Review of a nanobody design against DNA protection during starvation protein 2

The starting design is a 126-residue nanobody (VHH) with no reliably predicted position on its target, the bacterial DNA protection during starvation protein 2. Nothing here is measured: every structure and outcome comes from computational prediction.

Target sequence: MKTDIGIKENDTKVVAGLLNKLLSDENVLYTKVRNAHWNVEGPDFHAQHVFFEELYTELAEIIDEVAERVRAIGHYAVGTMKEFLELTQLTEMKYKKNDSQGLISELLNDYESLIISLREDIKLAEEHNDAGTEDFLVGLLEKHEKNAWMLRSHLR

Starting nanobody: QVQLQESGGGLVQAGGSLRLSCAASGGALSSLSVAWFRQAPGKAREFAAGIDRSGGSTDYEDSVKGRFTISRDNAKNTMYLQMNSLKPEDTAVYYCAAAKRSISDFLLFGVYAKYWGKGTQVTVSS

Predicted structure:
Amino acid sequence: MKTDIGIKENDTKVVAGLLNKLLSDENVLYTKVRNAHWNVEGPDFHAQHVFFEELYTELAEIIDEVAERVRAIGHYAVGTMKEFLELTQLTEMKYKKNDSQGLISELLNDYESLIISLREDIKLAEEHNDAGTEDFLVGLLEKHEKNAWMLRSHLR
Amino acid sequence: QVQLQESGGGLVQAGGSLRLSCAASGGALSSLSVAWFRQAPGKAREFAAGIDRSGGSTDYEDSVKGRFTISRDNAKNTMYLQMNSLKPEDTAVYYCAAAKRSISDFLLFGVYAKYWGKGTQVTVSS
């Protein structure tokens, strides 16, 4: 069934492309946050274990919303680990120690990378006449900015 | 990571030919989908020609089809753009770009490209 929502197909194709790249970033970030949740050690273990769980729980919701936005504008979401790794701007977890400071520092860098790319994605969605995706991405931007602040506050 | 370096640009008269090269380092070009983009003064950077990772599919912007040929030499880790029958409207900065995935629709190459060269100027005088 072909989507007819008042946006040209070439425009929805480009917007779906940026959303699939974002979906890939969110999935890789999700996995990295889960890694931190499993493997953190130290005197702040409980606090960080809970904090990381809150982060990946929100990321799981964001992942679903991004994939469904791709579907809503008439395209298919990517859904394989290979595709995520091919599209993502992120690297898989590099920090190999278990202290919260190093784990949080790497995750903060990832969150800030997504924040920067989201600003670019918002502009691109506007340029392709998709106000709905533009607004959706602004909402994600604000969520990631809040969580970047929470991460950064651990890194005096 | 992969770094891309264009060369071969310059000044040429209308009707002439030029061959651009894009040398890759830090990774194998054979594992990447590769493309040329161009940016005329005051305009957006636009897709010109691409070849997917598998090497079996190429695509060209309509205005260059039949005049430009993209190719690559995996042994030299280099991509080429042969430009024939050049026109003044071909004047632009030409960029090479690469993506880590197969590209079935070259409209999306700009969204998925991970690596970009710094560009080489092509000027076609009338």

Residues are numbered sequentially along each chain, not by an antibody scheme. All substitutions are in the nanobody, and each variant is compared with the parent sequence, meaning the best design up to that point.

The first variant, p.Leu108Asp, puts an acid in place of a CDR3 leucine whose contacts are undefined. It is predicted to be deleterious. The nanobody still has no settled position, so no particular interaction can be blamed.

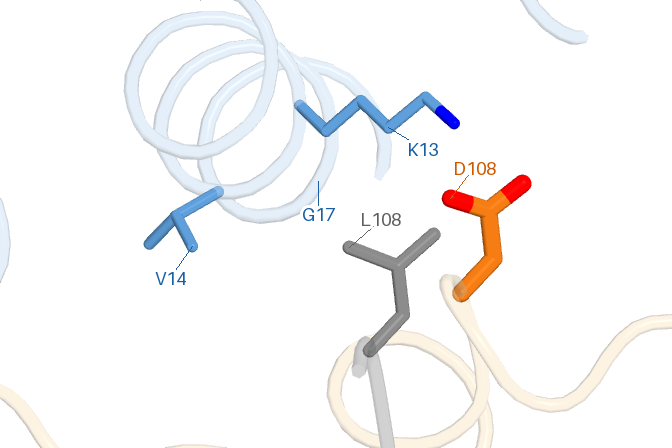
Close-up of p.Leu108Asp, with the old side chain in gray, the new one in orange and target residues Lys13, Val14 and Gly17 in blue. Throughout, dashed lines are the polar contacts of just the one model drawn; some don't hold up in repeat predictions, and the text doesn't count them.

At the same position, p.Leu108Tyr offers a large aromatic ring. This is predicted to impair binding too. The placement stays uncertain, and added bulk does not appear to make up for the leucine.

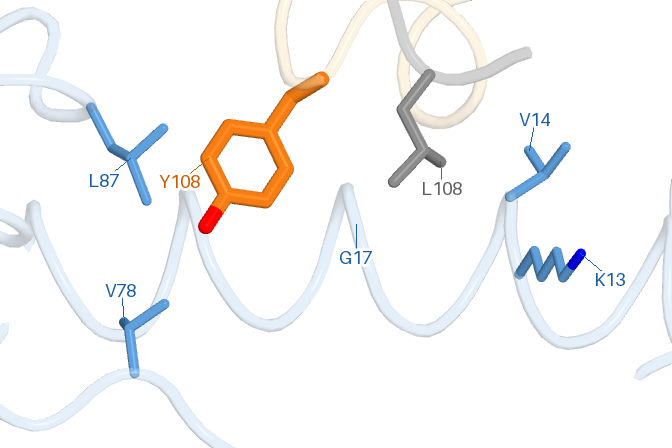
The p.Leu108Tyr substitution with target residues Lys13, Val14, Gly17, Val78 and Leu87.

With p.Leu108Pro, that leucine gives way to a residue that restricts the backbone. The predicted effect is again deleterious, and Leu108 stays. Proline may distort the loop, though there is no dependable complex in which to check this.

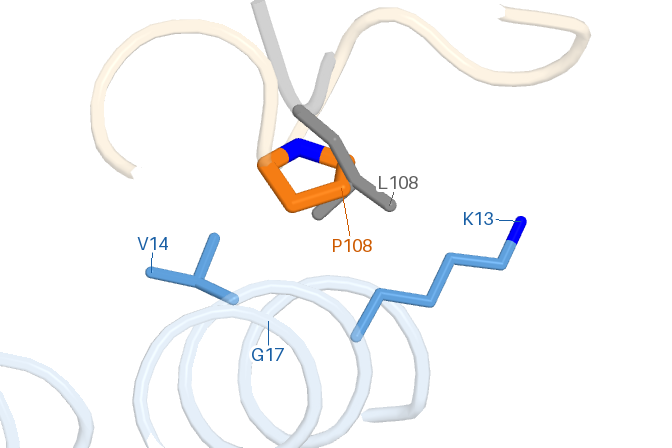
The p.Leu108Pro substitution beside target residues Lys13, Val14 and Gly17.

Earlier in CDR3, p.Lys100Leu exchanges a flexible, positively charged side chain, also without assignable contacts, for a hydrophobic one. The change is predicted to improve binding, and this variant becomes the parent sequence. The nanobody now adopts a defined position, with Leu100 resting against Glu86 on a target helix. A lysine might have been expected to suit that glutamate, so the position probably values compact nonpolar packing over charge pairing.

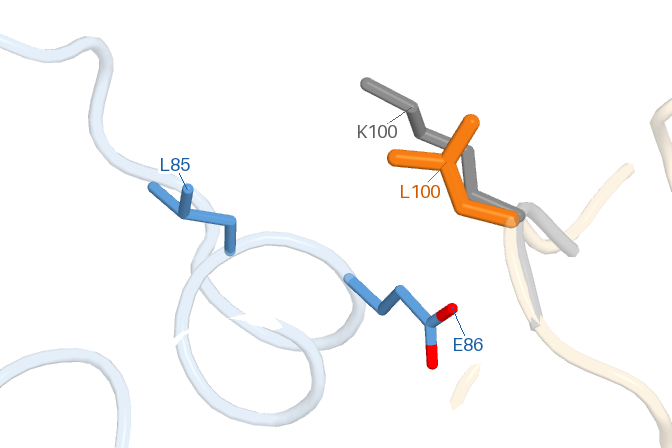
View of p.Lys100Leu with Leu85 and Glu86 of the target.

In this parent, Asp105 of CDR3 forms a salt bridge with target Lys13, and p.Asp105His replaces it with a mostly uncharged ring. The variant is predicted to be strongly deleterious. It can no longer be placed reliably, which suggests that the charge pair anchors the loop.

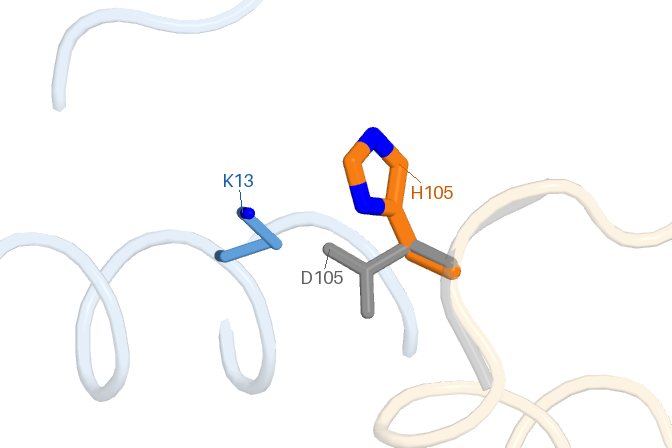
The p.Asp105His variant laid onto the parent's pose, with target Lys13.

The substitution p.Tyr112Ser removes a CDR3 ring that lies against target Gly17 and Leu87. A large impairment of binding is predicted, and the defined pose disappears. Serine keeps a hydroxyl but is probably too small to cover the helix surface left open by the glycine while also reaching the leucine.

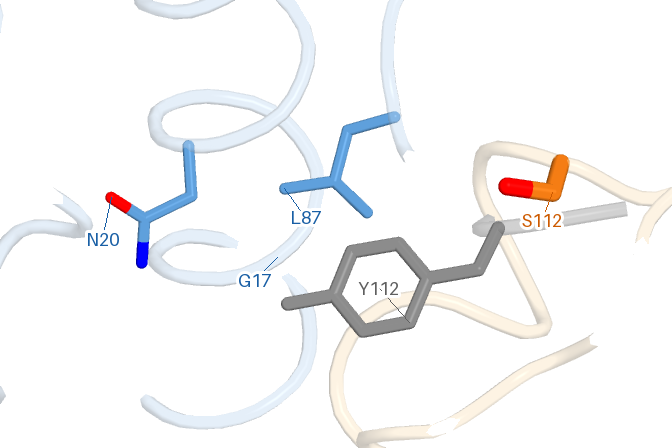
Target residues Gly17, Asn20 and Leu87 around p.Tyr112Ser.

Next, p.Leu100Val shortens the side chain that meets target Glu86. It is predicted to be neutral, and the parent keeps leucine. Valine touches the same glutamate, so either branched aliphatic residue seems adequate here.

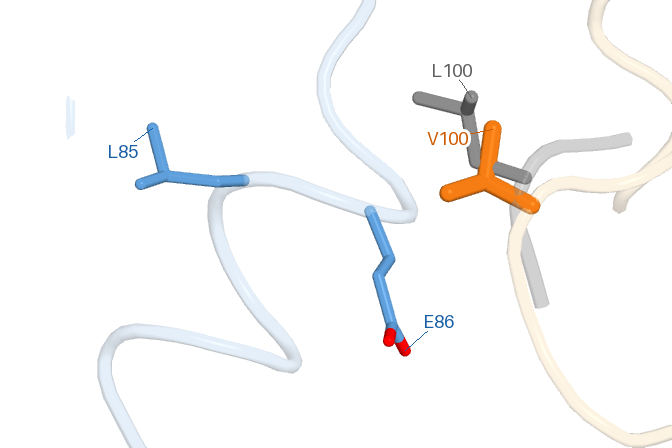
View of p.Leu100Val with target Leu85 and Glu86.

The neighbouring Arg101 lies against target Glu86 and Leu87, and p.Arg101Lys keeps its charge while changing its tip. Predicted binding is essentially unchanged, so the substitution is not adopted. Lysine retains only the Leu87 contact, implying that this residue's contact with Glu86 adds little in this parent.

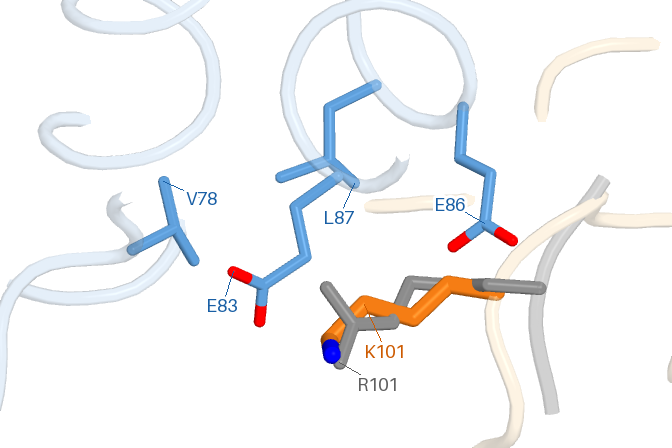
The p.Arg101Lys substitution among target residues Val78, Glu83, Glu86 and Leu87.

Val111 of CDR3 sits against Gly17 and Leu18 on a target helix; p.Val111Gln makes it longer and polar. This is predicted to impair binding severely. No dependable pose remains, plausibly because an amide is costly to bury against a nonpolar surface.

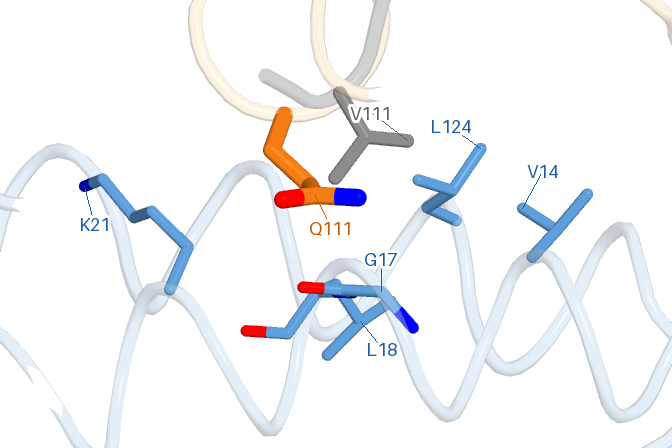
Close-up of p.Val111Gln with target Val14, Gly17, Leu18, Lys21 and Leu124.

In CDR2, p.Arg53Phe replaces an arginine that forms a salt bridge with target Glu86 but also lies near the positive charge of target Lys82. The prediction is neutral, and arginine is retained. Phenylalanine makes no consistent contact with the target, so losing an attraction and a repulsion together may roughly cancel out.

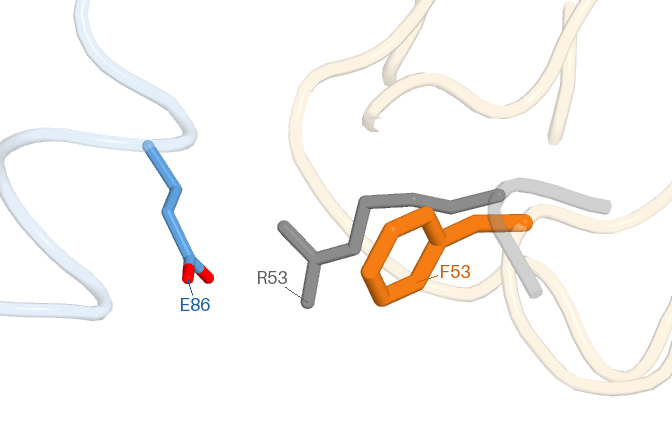
The p.Arg53Phe substitution and target Glu86.

The variant p.Val111Ile adds one carbon to the valine that touches target Gly17 and Leu18. It is predicted to be beneficial and becomes the parent sequence, with Leu100 carried along. Isoleucine keeps the Leu18 contact and, in place of Gly17, reaches target Val14 and Leu124. Taken with the glutamine result, this points to a hydrophobic patch that accepts extra length if it is nonpolar.

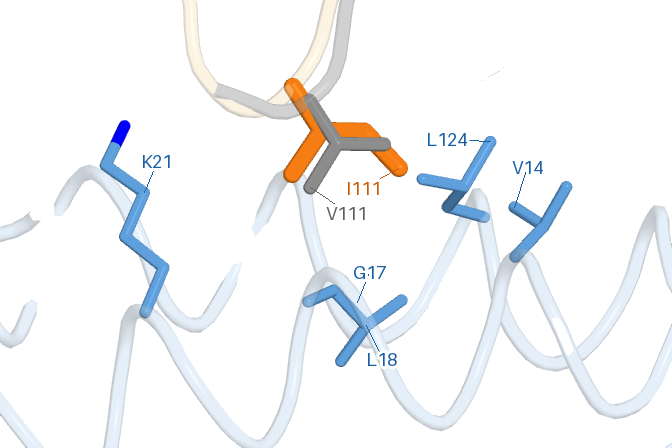
Close-up of p.Val111Ile with target Val14, Gly17, Leu18, Lys21 and Leu124.

The nanobody's Leu108 now rests against target Lys13, and p.Leu108Ser swaps it for a small polar residue. The predicted effect is strongly deleterious, and the nanobody loses its defined position. Leucine probably covers the hydrocarbon part of the lysine side chain, which serine cannot do.

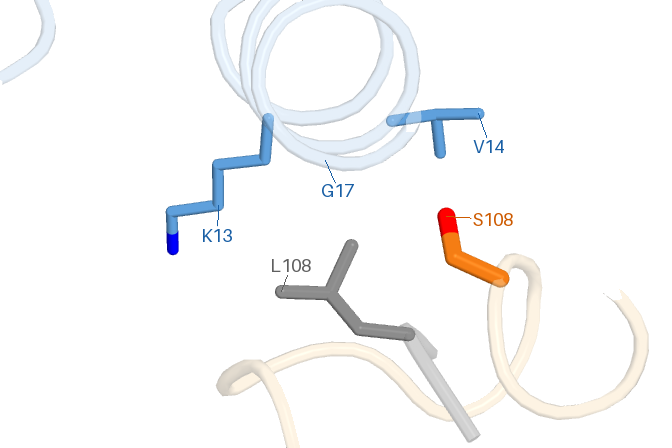
Target residues Lys13, Val14 and Gly17 around p.Leu108Ser.

With p.Leu108Met, the residue facing target Lys13 stays hydrophobic but becomes unbranched and more flexible. Binding is predicted to be impaired, though less than with serine. Methionine still touches Lys13, but the nanobody's Asp105 loses its packing against that lysine. Since aspartate, tyrosine and proline also fall short in the starting design, leucine's particular shape seems to matter as well as its hydrophobicity.

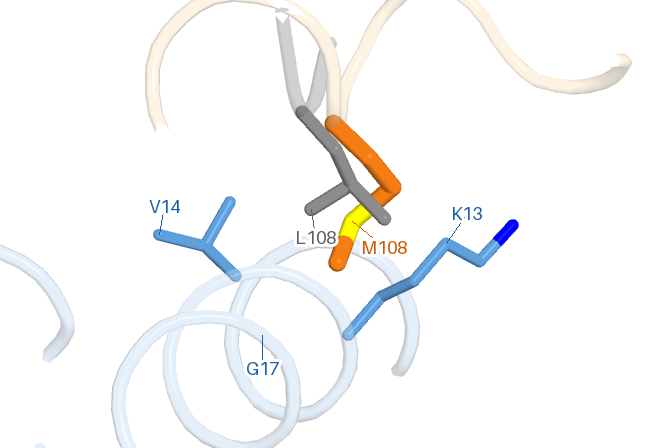
The p.Leu108Met substitution beside target Lys13, Val14 and Gly17.

The substitution p.Tyr112Pro puts proline where tyrosine spans target Gly17 and Leu87. It is predicted to be highly deleterious. As with serine, the complex becomes uncertain; loss of the aromatic ring is the likely common cause, and backbone strain may add to it.

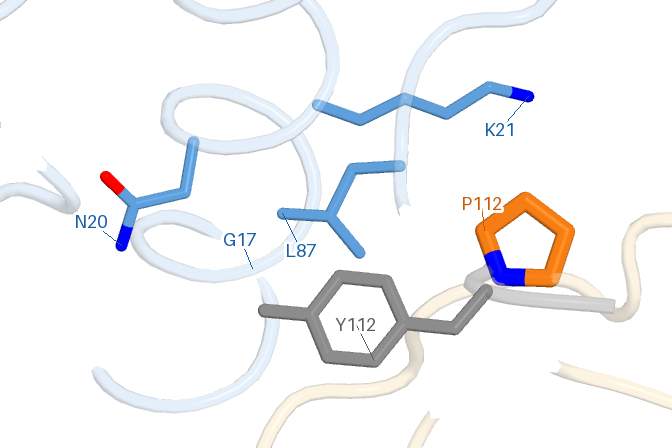
The p.Tyr112Pro variant laid onto the parent's pose, with target Gly17, Asn20, Lys21 and Leu87.

In the current parent, Arg101 forms a salt bridge with target Glu83 as well as touching Glu86 and Leu87, and p.Arg101Tyr trades its charge for a phenol ring. This is predicted to improve binding and is carried forward. Tyrosine lies against all three residues and hydrogen bonds to Glu83. Elsewhere, the nanobody's Tyr112 and Lys114 gain hydrogen bonds to the target backbone at Gly17 and Glu86, respectively. A rigid ring may seat the loop better than the flexible chain of arginine or lysine.

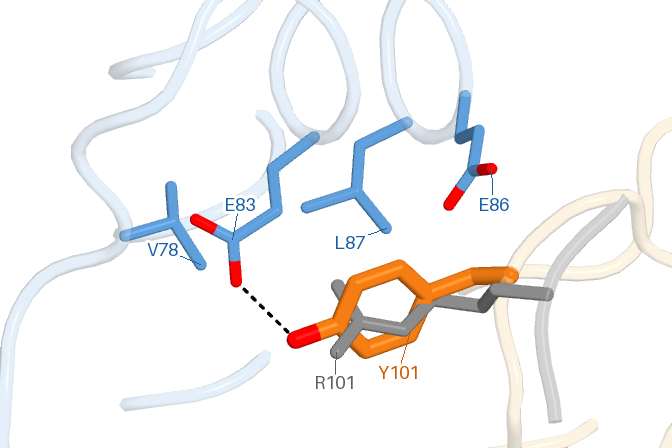
The p.Arg101Tyr substitution among target residues Val78, Glu83, Glu86 and Leu87.

Made from that new parent, p.Asp105Gln replaces the acid paired with target Lys13 by a longer, neutral amide. It is predicted to impair binding greatly, leaving no reliable pose. Neither glutamine nor histidine stands in for aspartate, so hydrogen bonding capacity without the negative charge appears insufficient.

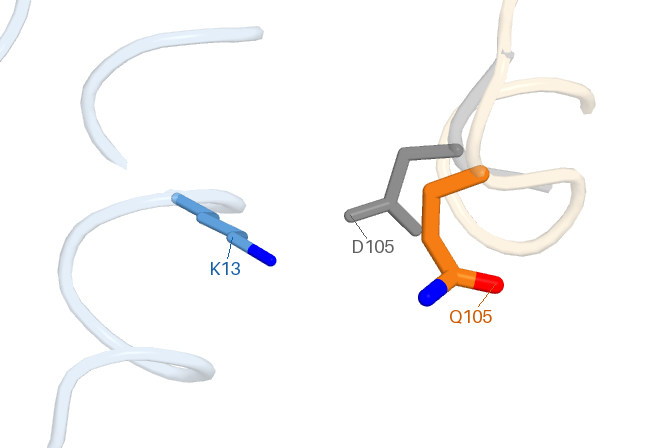
The p.Asp105Gln variant laid onto the parent's pose, with target Lys13.

The best design overall is p.Lys100Leu + p.Arg101Tyr + p.Val111Ile. It is predicted to bind far better than the starting nanobody, although the modelled interface carries only moderate confidence.

Final sequence: QVQLQESGGGLVQAGGSLRLSCAASGGALSSLSVAWFRQAPGKAREFAAGIDRSGGSTDYEDSVKGRFTISRDNAKNTMYLQMNSLKPEDTAVYYCAAALYSISDFLLFGIYAKYWGKGTQVTVSS

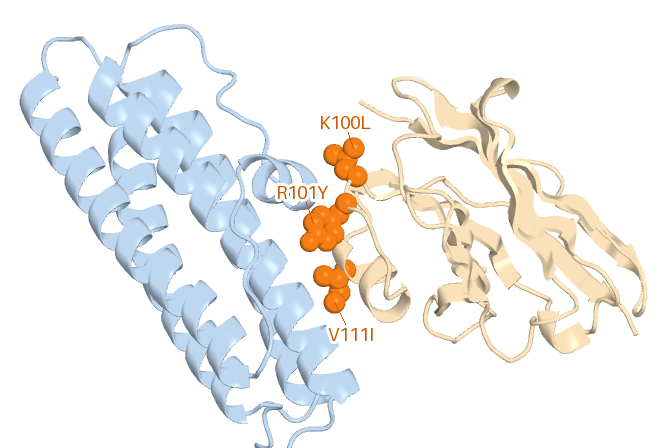
The whole final complex, with the target in pale blue, the nanobody in pale orange and the side chains that differ from the start as orange spheres.

The predictions favor a binder whose CDR3 spans two helical stretches of the target, Asn10 to Lys21 and Lys82 to Leu87. Along the first, they favor the binder's Asp105 paired with target Lys13, a leucine at 108, and a branched hydrophobic residue at 111, preferably isoleucine. Positions 108 and 111 are not among the final model's steady contacts, so their case rests on the earlier comparisons. The binder's Leu107 touches target Asn10 and Val14 but is untested, while its Tyr112 links the two stretches through Gly17 and Leu87 and appears to need its ring.

Along the second stretch, the predictions favor leucine or valine at binder position 100 and tyrosine at 101 over the original basic residues, despite the target's glutamates. The binder's Lys114, also untested, hydrogen bonds to the target backbone at Leu85, Glu86 and Thr88, whereas its Arg53 looks replaceable. The changes to avoid, on these predictions, are neutralizing Asp105, replacing Leu108 even with methionine, making position 111 polar, and removing the aromatic ring at 112.